# Reading a minibinder interface against a HIT domain-containing protein

Target, a HIT domain-containing protein: MAIIYETENFILESHEKPEVDRLEGGHIKISPKIGIEDRTKLTPKQAIELMRLTMLAGEAMKTAMGKSGVEIGRINYQDNGNWTPHLHIHLYGRVKDATIQKYGDPIISGHREEYKPLNGEDIENMEKAIDDLLKEEKFSEVNWKLT

Starting minibinder: MTLEEAAERGATPDELAEAIVEFVDNHPNRPKVHMLVERSGDYLEVEIWFEEEPKIKNFPVDTKIVGNRVVMFIDVPKVNPLDVKKDLEKILAQ

The site spans target strands bearing Ile11, Glu13, Lys29 and His90, and loops bearing Met1, Glu16, Lys17, Trp83, Thr84, His86 and His88. The binder meets it with four strands and its second helix. Every structure and outcome here comes from prediction, and no binding has been measured.

Each candidate is made from, and compared with, the working design, meaning the best one so far.

## 1. Binder Pro31 and Glu45

Q: What happens with glycine in place of Pro31 and aspartate in place of Glu45? Pro31 lies in a loop with no steady target contact. Glu45, on strand 2, hydrogen-bonds to target His15 and forms a salt bridge with Lys29.

A: This candidate is expected to be a stronger binder and becomes the working design. Asp45 pairs with target Arg112 instead, which may suit the shorter acid. Binder Val37 also gains target Trp83, and binder Asp62 gains target Lys17. Gly31 makes no steady contact, but its share of the credit is unknown.

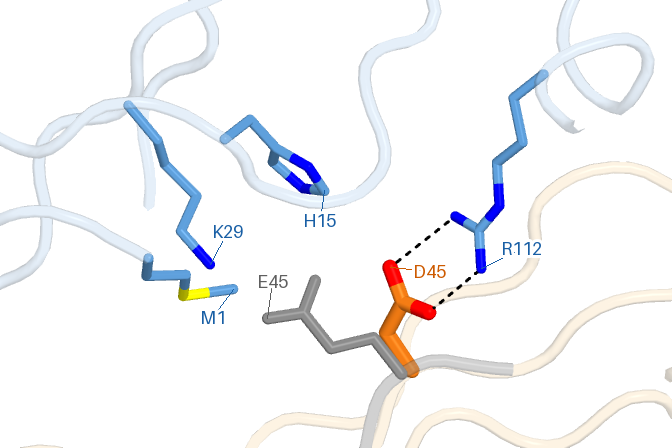
Aspartate in place of Glu45, with the old side chain gray, the new one orange, and target Met1, His15, Lys29 and Arg112 blue. Each close-up shows one of several predicted models, with close polar atoms joined by dashes; the text counts only contacts that most of the models share.

## 2. Binder Trp49

Q: Trp49, on strand 2, rests against target Ile11, Ser31, Pro32, Lys33 and His86. How does tyrosine in place of Trp49 fare?

A: A weaker binder is expected. Tyr49 keeps only target His86, probably because a single ring cannot span the patch that tryptophan's fused rings cover.

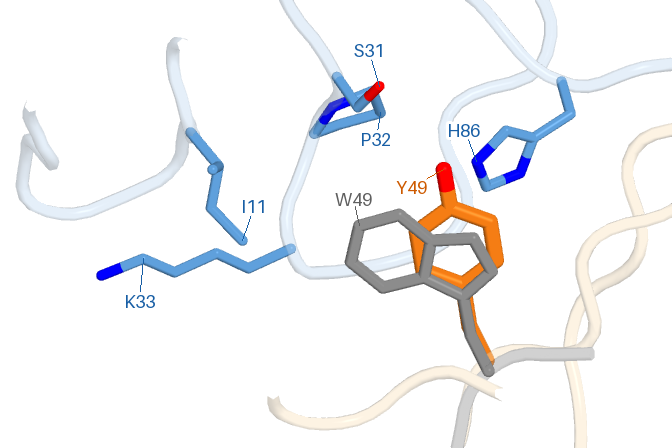
Tyrosine in place of Trp49, with target Ile11, Ser31, Pro32, Lys33 and His86.

## 3. Binder Asp14 and Asp45

Q: Asp14, on helix 2, touches target Trp83, and Asp45 pairs with target Arg112. What follows from phenylalanine in place of Asp14 and asparagine in place of Asp45?

A: The candidate is expected to be a much weaker binder. Phe14 still meets target Trp83, but neutral Asn45 loses the salt bridge and only grazes target His15 and Lys17. Binder Met35 also lets go of target Thr84. The missing charge is a plausible cause, though either mutation could contribute.

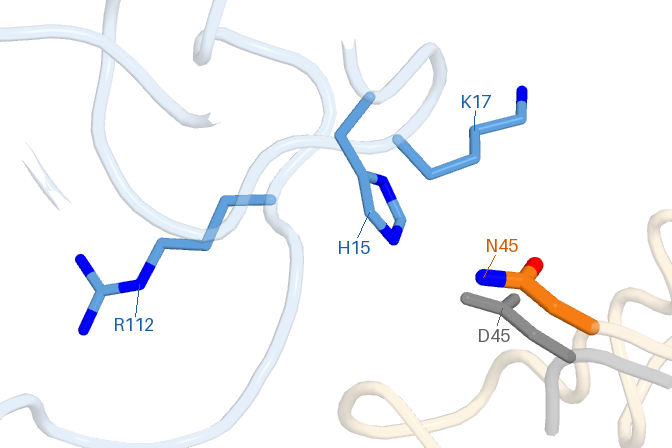
Asparagine in place of Asp45, with target His15, Lys17 and Arg112.

## 4. Binder Asp14 and Trp49

Q: What about valine in place of Asp14, against target Trp83, with lysine in place of Trp49, on the patch from target Ile11 to His86?

A: The expected result is a much weaker binder. Val14 keeps its contact, while Lys49 trades all the ring's packing for a hydrogen bond to the backbone of target Pro32. A thin, charged chain probably covers this surface poorly, although the valine's effect is not separated out.

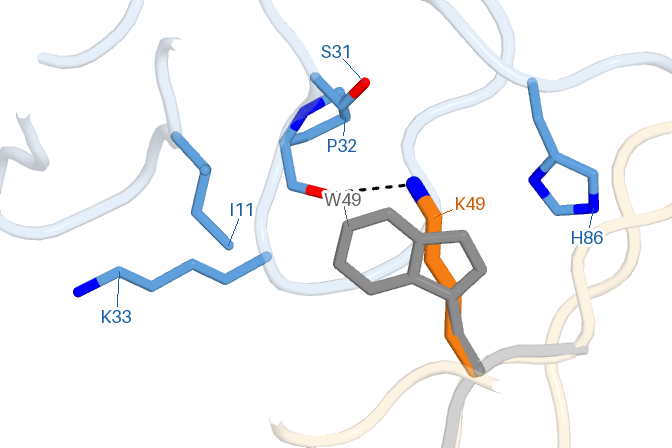
Lysine in place of Trp49, with target Ile11, Ser31, Pro32, Lys33 and His86.

## 5. Binder Trp49 and Lys55

Q: Take tyrosine in place of the broadly packed Trp49, now with glutamate in place of Lys55, a loop residue without a steady target partner. What changes?

A: This pair is expected to give a weaker binder. Tyr49 touches and hydrogen-bonds to target His86, but seemingly cannot make up for the lost coverage. Glu55 finds no partner, and binder Asp62 loses its bridge to target Lys17.

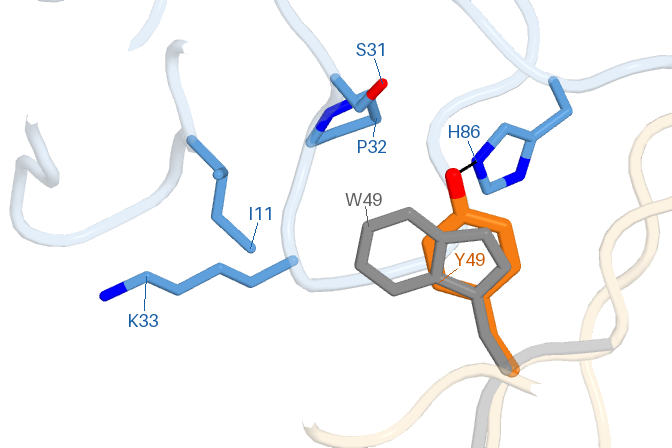
Tyrosine in place of Trp49, with target Ile11, Ser31, Pro32, Lys33 and His86.

## 6. Binder Met35 and Leu36

Q: On strand 1, Met35 lies against target Thr84 and makes a backbone hydrogen bond to it, while Leu36 contacts target His86 and His88. What comes of phenylalanine in place of Met35 and serine in place of Leu36?

A: Expect a weaker binder. Phe35 still touches target Thr84 but loses the hydrogen bond, and Ser36 reaches only His86. Binder Trp49 loses target Ile11 and Ser31 too, suggesting that the pair disturbs how the sheet sits.

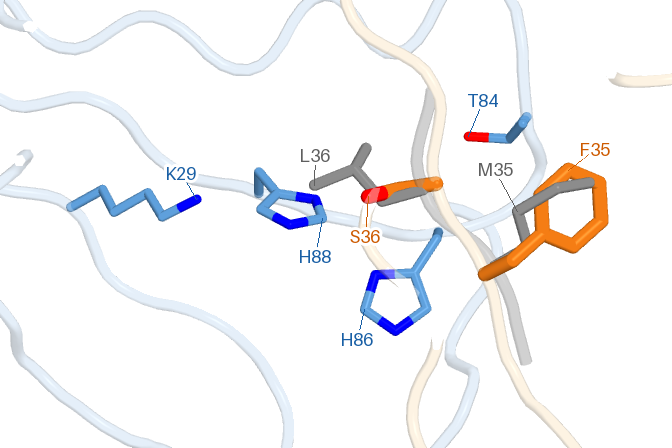
Serine in place of Leu36 and phenylalanine in place of Met35, with target Lys29, Thr84, His86 and His88.

## 7. Binder Leu36 and Phe73

Q: Leu36 contacts target His86 and His88, and Phe73, on strand 4, lies against target Met1, Glu16 and Lys17. How does valine in place of Leu36 do alongside glutamate in place of Phe73?

A: The candidate is expected to be a weaker binder. Val36 keeps both histidines, while Glu73 leaves the ring's partners for a salt bridge with target Arg112. That bridge may not repay the lost packing, though the valine could also matter.

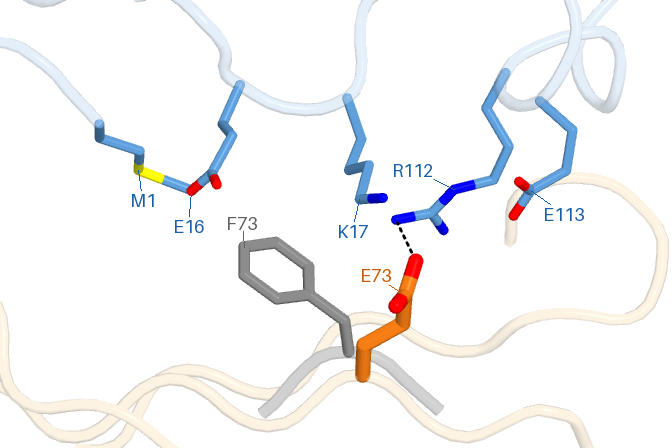
Glutamate in place of Phe73, with target Met1, Glu16, Lys17, Arg112 and Glu113.

## 8. Binder Glu18 and Arg39

Q: Glu18, on helix 2, leans on target Trp83, which Arg39 of strand 1 only brushes. What do alanine in place of Glu18 and tyrosine in place of Arg39 do?

A: They are expected to make a much weaker binder. Tyr39 settles against target Trp83, but Ala18 and binder Val37 both lose it. The new ring may be a poor substitute for the existing arrangement around that tryptophan.

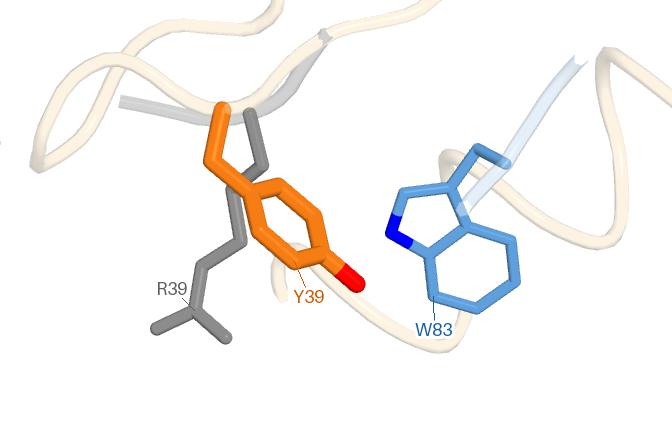
Tyrosine in place of Arg39, with target Trp83.

## 9. Binder Glu47 and Phe73

Q: Glu47, on strand 2, pairs with target Lys29 but sits near the like-charged Glu13. Phe73 touches target Met1, Glu16 and Lys17. What if we put phenylalanine in place of Glu47 and valine in place of Phe73?

A: A much weaker binder is expected, and the prediction finds no reliable placement for it. New contacts therefore cannot be read. Giving up both a salt bridge and a ring's packing may be too costly.

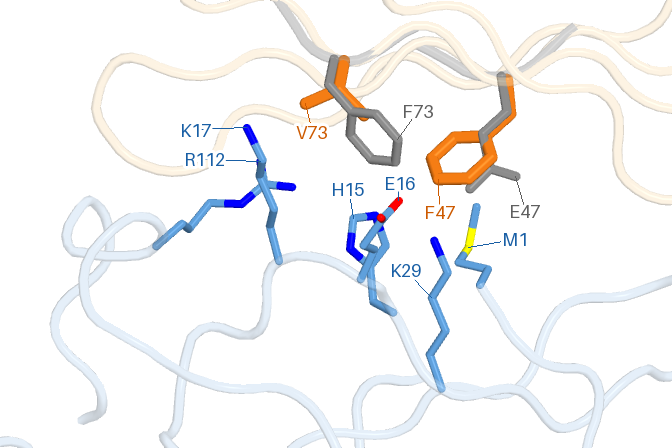
Phenylalanine in place of Glu47 and valine in place of Phe73, with target Met1, His15, Glu16, Lys17, Lys29 and Arg112.

## 10. Binder Val21 and Arg69

Q: Val21, on helix 2, skims target Trp83 and Thr84. Arg69, on strand 4, pairs with target Glu13 close to the positive Lys29. How does threonine in place of Val21 fare with phenylalanine in place of Arg69?

A: This is expected to be a much weaker binder, and its position on the target is uncertain. Phenylalanine cannot balance target Glu13, which is one possible reason. The polar threonine might also unsettle the helix.

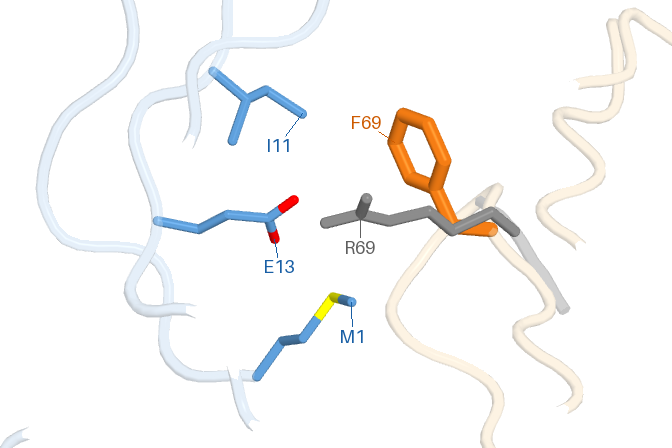
Phenylalanine in place of Arg69, overlaid on the working design's pose, with target Met1, Ile11 and Glu13.

## 11. Binder Asp62 and Gly67

Q: Both are loop residues: Asp62 pairs with target Lys17, and Gly67 has no steady contact. What follows from glutamate in place of Asp62 and arginine in place of Gly67?

A: The candidate is expected to be a stronger binder, and both mutations enter the working design. Glu62 keeps its bridge, while Arg67 lies along target Ile3 and pairs with Glu6. Binder Val66 regains target Ile3, though binder Lys64 loses packing against target Glu16. Arginine's long stem and charged tip seem to suit this edge, but neither mutation is tested alone.

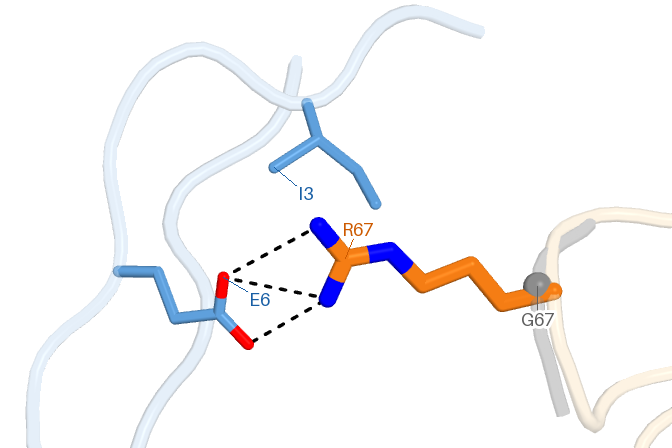
Arginine in place of Gly67, with target Ile3 and Glu6.

## 12. Binder Phe50

Q: Phe50 sits in a loop with no steady hold on the target. What does leucine in place of Phe50 do?

A: It is expected to yield a stronger binder, and it joins the working design. Leu50 has no steady target contact either, although binder Lys64 again rests against target Glu16. The contacts do not really explain the gain, which may arise within the binder.

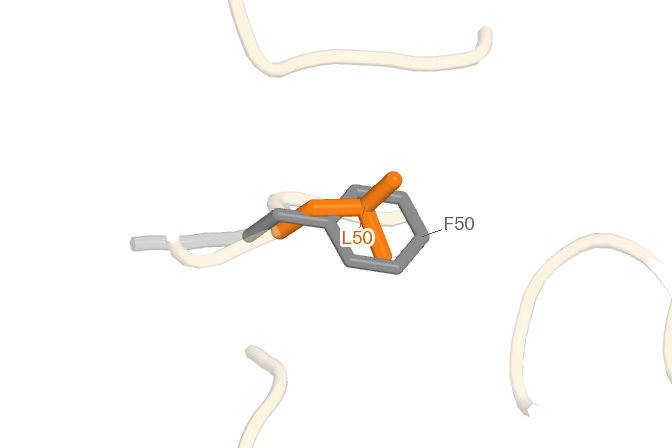
Leucine in place of Phe50, with no target residue near enough to draw.

## 13. Binder Phe73

Q: Phe73 now rests on target Glu16 and Lys17. How does methionine in place of Phe73 compare?

A: The expectation is a weaker binder. Met73 touches the same residues, so the partners alone do not explain it. A flat, rigid ring may fit their side-chain stems better than a flexible chain does.

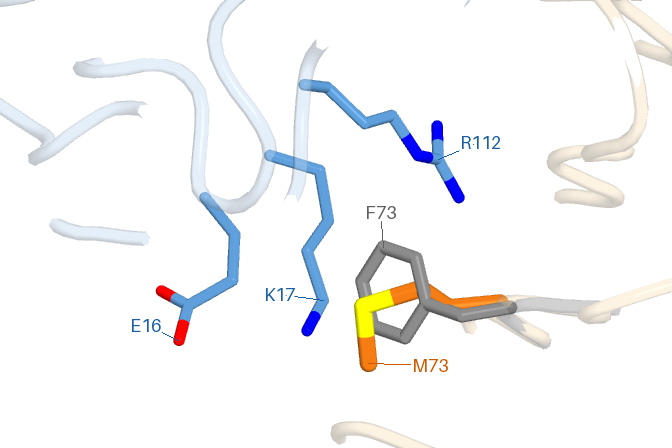
Methionine in place of Phe73, with target Glu16, Lys17 and Arg112.

## 14. Binder Arg39 and Phe73

Q: Arg39 lightly touches target Trp83 and Ser109, and Phe73 lies on target Glu16 and Lys17. What about glutamate in place of Arg39 with tyrosine in place of Phe73?

A: This is expected to be a comparable binder, and the working design stays as it is. Glu39 hydrogen-bonds to target Trp83, and Tyr73 keeps both partners. Either ring seems acceptable, unless the two mutations offset each other.

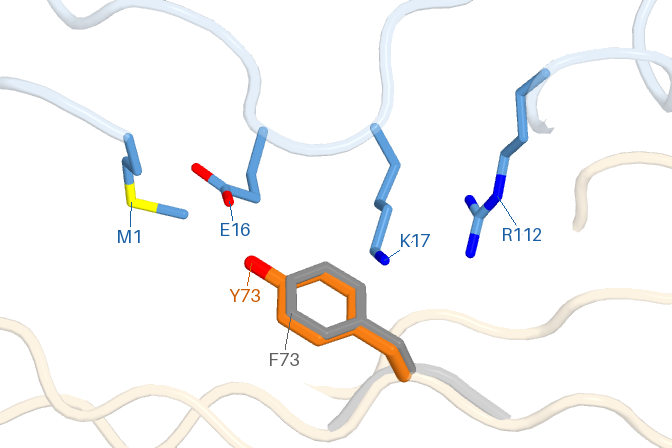
Tyrosine in place of Phe73, with target Met1, Glu16, Lys17 and Arg112.

## 15. Binder Val71 and Phe73

Q: On strand 4, Val71 touches target Met1, and Phe73 covers target Glu16 and Lys17. What results from methionine in place of Val71 and valine in place of Phe73?

A: Together they are expected to give a weaker binder. Met71 retains target Met1, but Val73 hardly reaches target Lys17 or Arg112, and binder Met35 loses packing on target Thr84. Valine is probably too short to stand in for the ring.

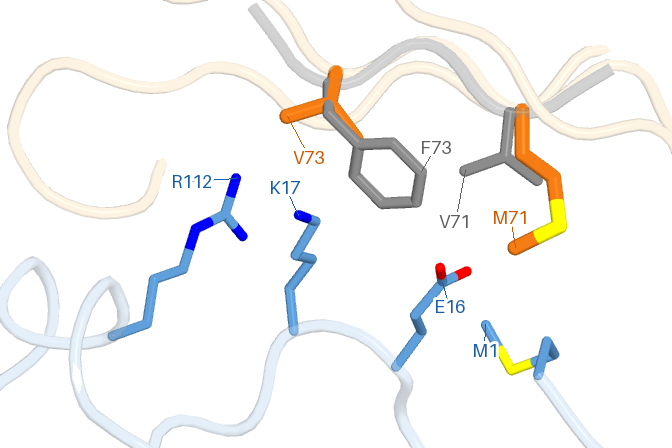
Valine in place of Phe73 and methionine in place of Val71, with target Met1, Glu16, Lys17 and Arg112.

## 16. Binder Asp14 and Arg69

Q: Asp14 touches target Trp83, and Arg69 pairs with target Glu13. How do asparagine in place of Asp14 and glutamine in place of Arg69 fare?

A: The candidate is expected to be a much weaker binder. Asn14 stays on target Trp83, while Gln69 only skims target Met1 and Glu13. The lost salt bridge is a likely cause, but every candidate lacking Asp14 also fares very poorly, so the blame cannot be divided.

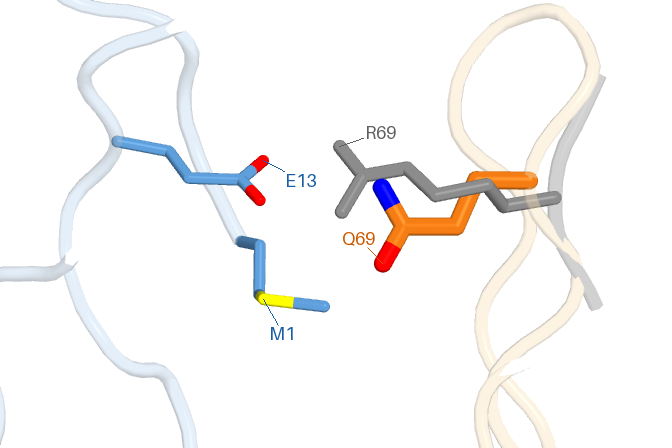
Glutamine in place of Arg69, with target Met1 and Glu13.

## 17. Binder Asp45

Q: Asp45 forms a salt bridge with target Arg112. What happens with serine in place of Asp45?

A: A weaker binder is expected. Ser45 has no steady partner, and binder Tyr43 also loses target Arg112, despite a new bridge between binder Glu38 and target Lys29. This lone mutation supports the inference that position 45 benefits from a negative charge.

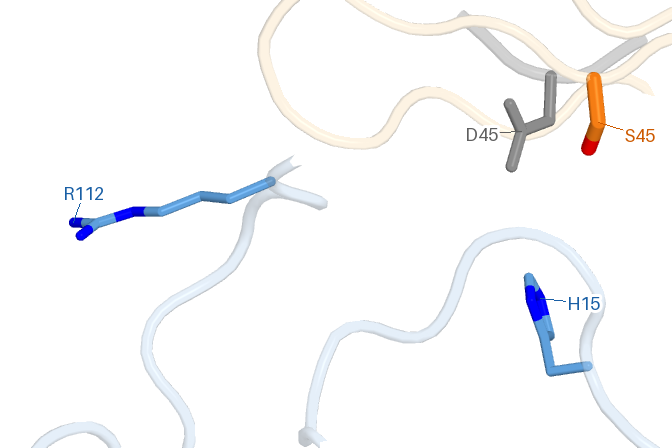
Serine in place of Asp45, with target His15 and Arg112.

## The resulting design

The best design is candidate 12, which carries Gly31, Asp45, Leu50, Glu62 and Arg67. It has a confidently predicted interface and is expected to be a much stronger binder than the starting design.

Final sequence: MTLEEAAERGATPDELAEAIVEFVDNHPNRGKVHMLVERSGDYLDVEIWLEEEPKIKNFPVETKIVRNRVVMFIDVPKVNPLDVKKDLEKILAQ

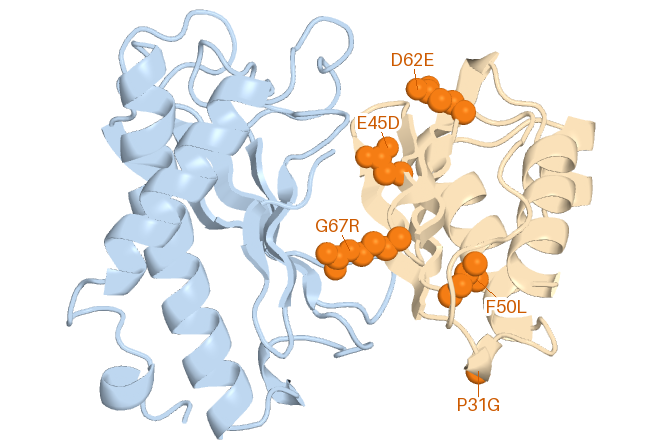
The final complex, with the target pale blue, the binder pale orange and the side chains that differ from the start as orange spheres.

## What this target wants from a binder

The predictions favor broad rings at two binder positions: tryptophan at 49, over target Ile11, Ser31, Lys33 and His86, and phenylalanine or perhaps tyrosine at 73, against target Glu16 and Lys17.

They also favor matched charges. The best design sets binder Asp45 against target Arg112, Glu47 against Lys29, Glu62 against Lys17, Lys64 against Glu16, Arg67 against Glu6 and Arg69 against Glu13. Of these, only position 45 is tested alone.

The modelled interface further relies on binder Met35, Leu36 and Val37 as nonpolar cover along target Thr84, His86 and His88, with Glu38 hydrogen-bonding to target His88 and His90. Binder Asp14, Ala17 and Glu18 sit against target Trp83, and leucine is preferred to phenylalanine at binder position 50.

The predictions argue against shrinking the ring at 49, removing the ring at 73 or neutralizing 45. On evidence from paired mutations only, they also discourage replacing Asp14, Glu18, Leu36, Glu47 or Arg69. A new contact may not pay for the packing it displaces.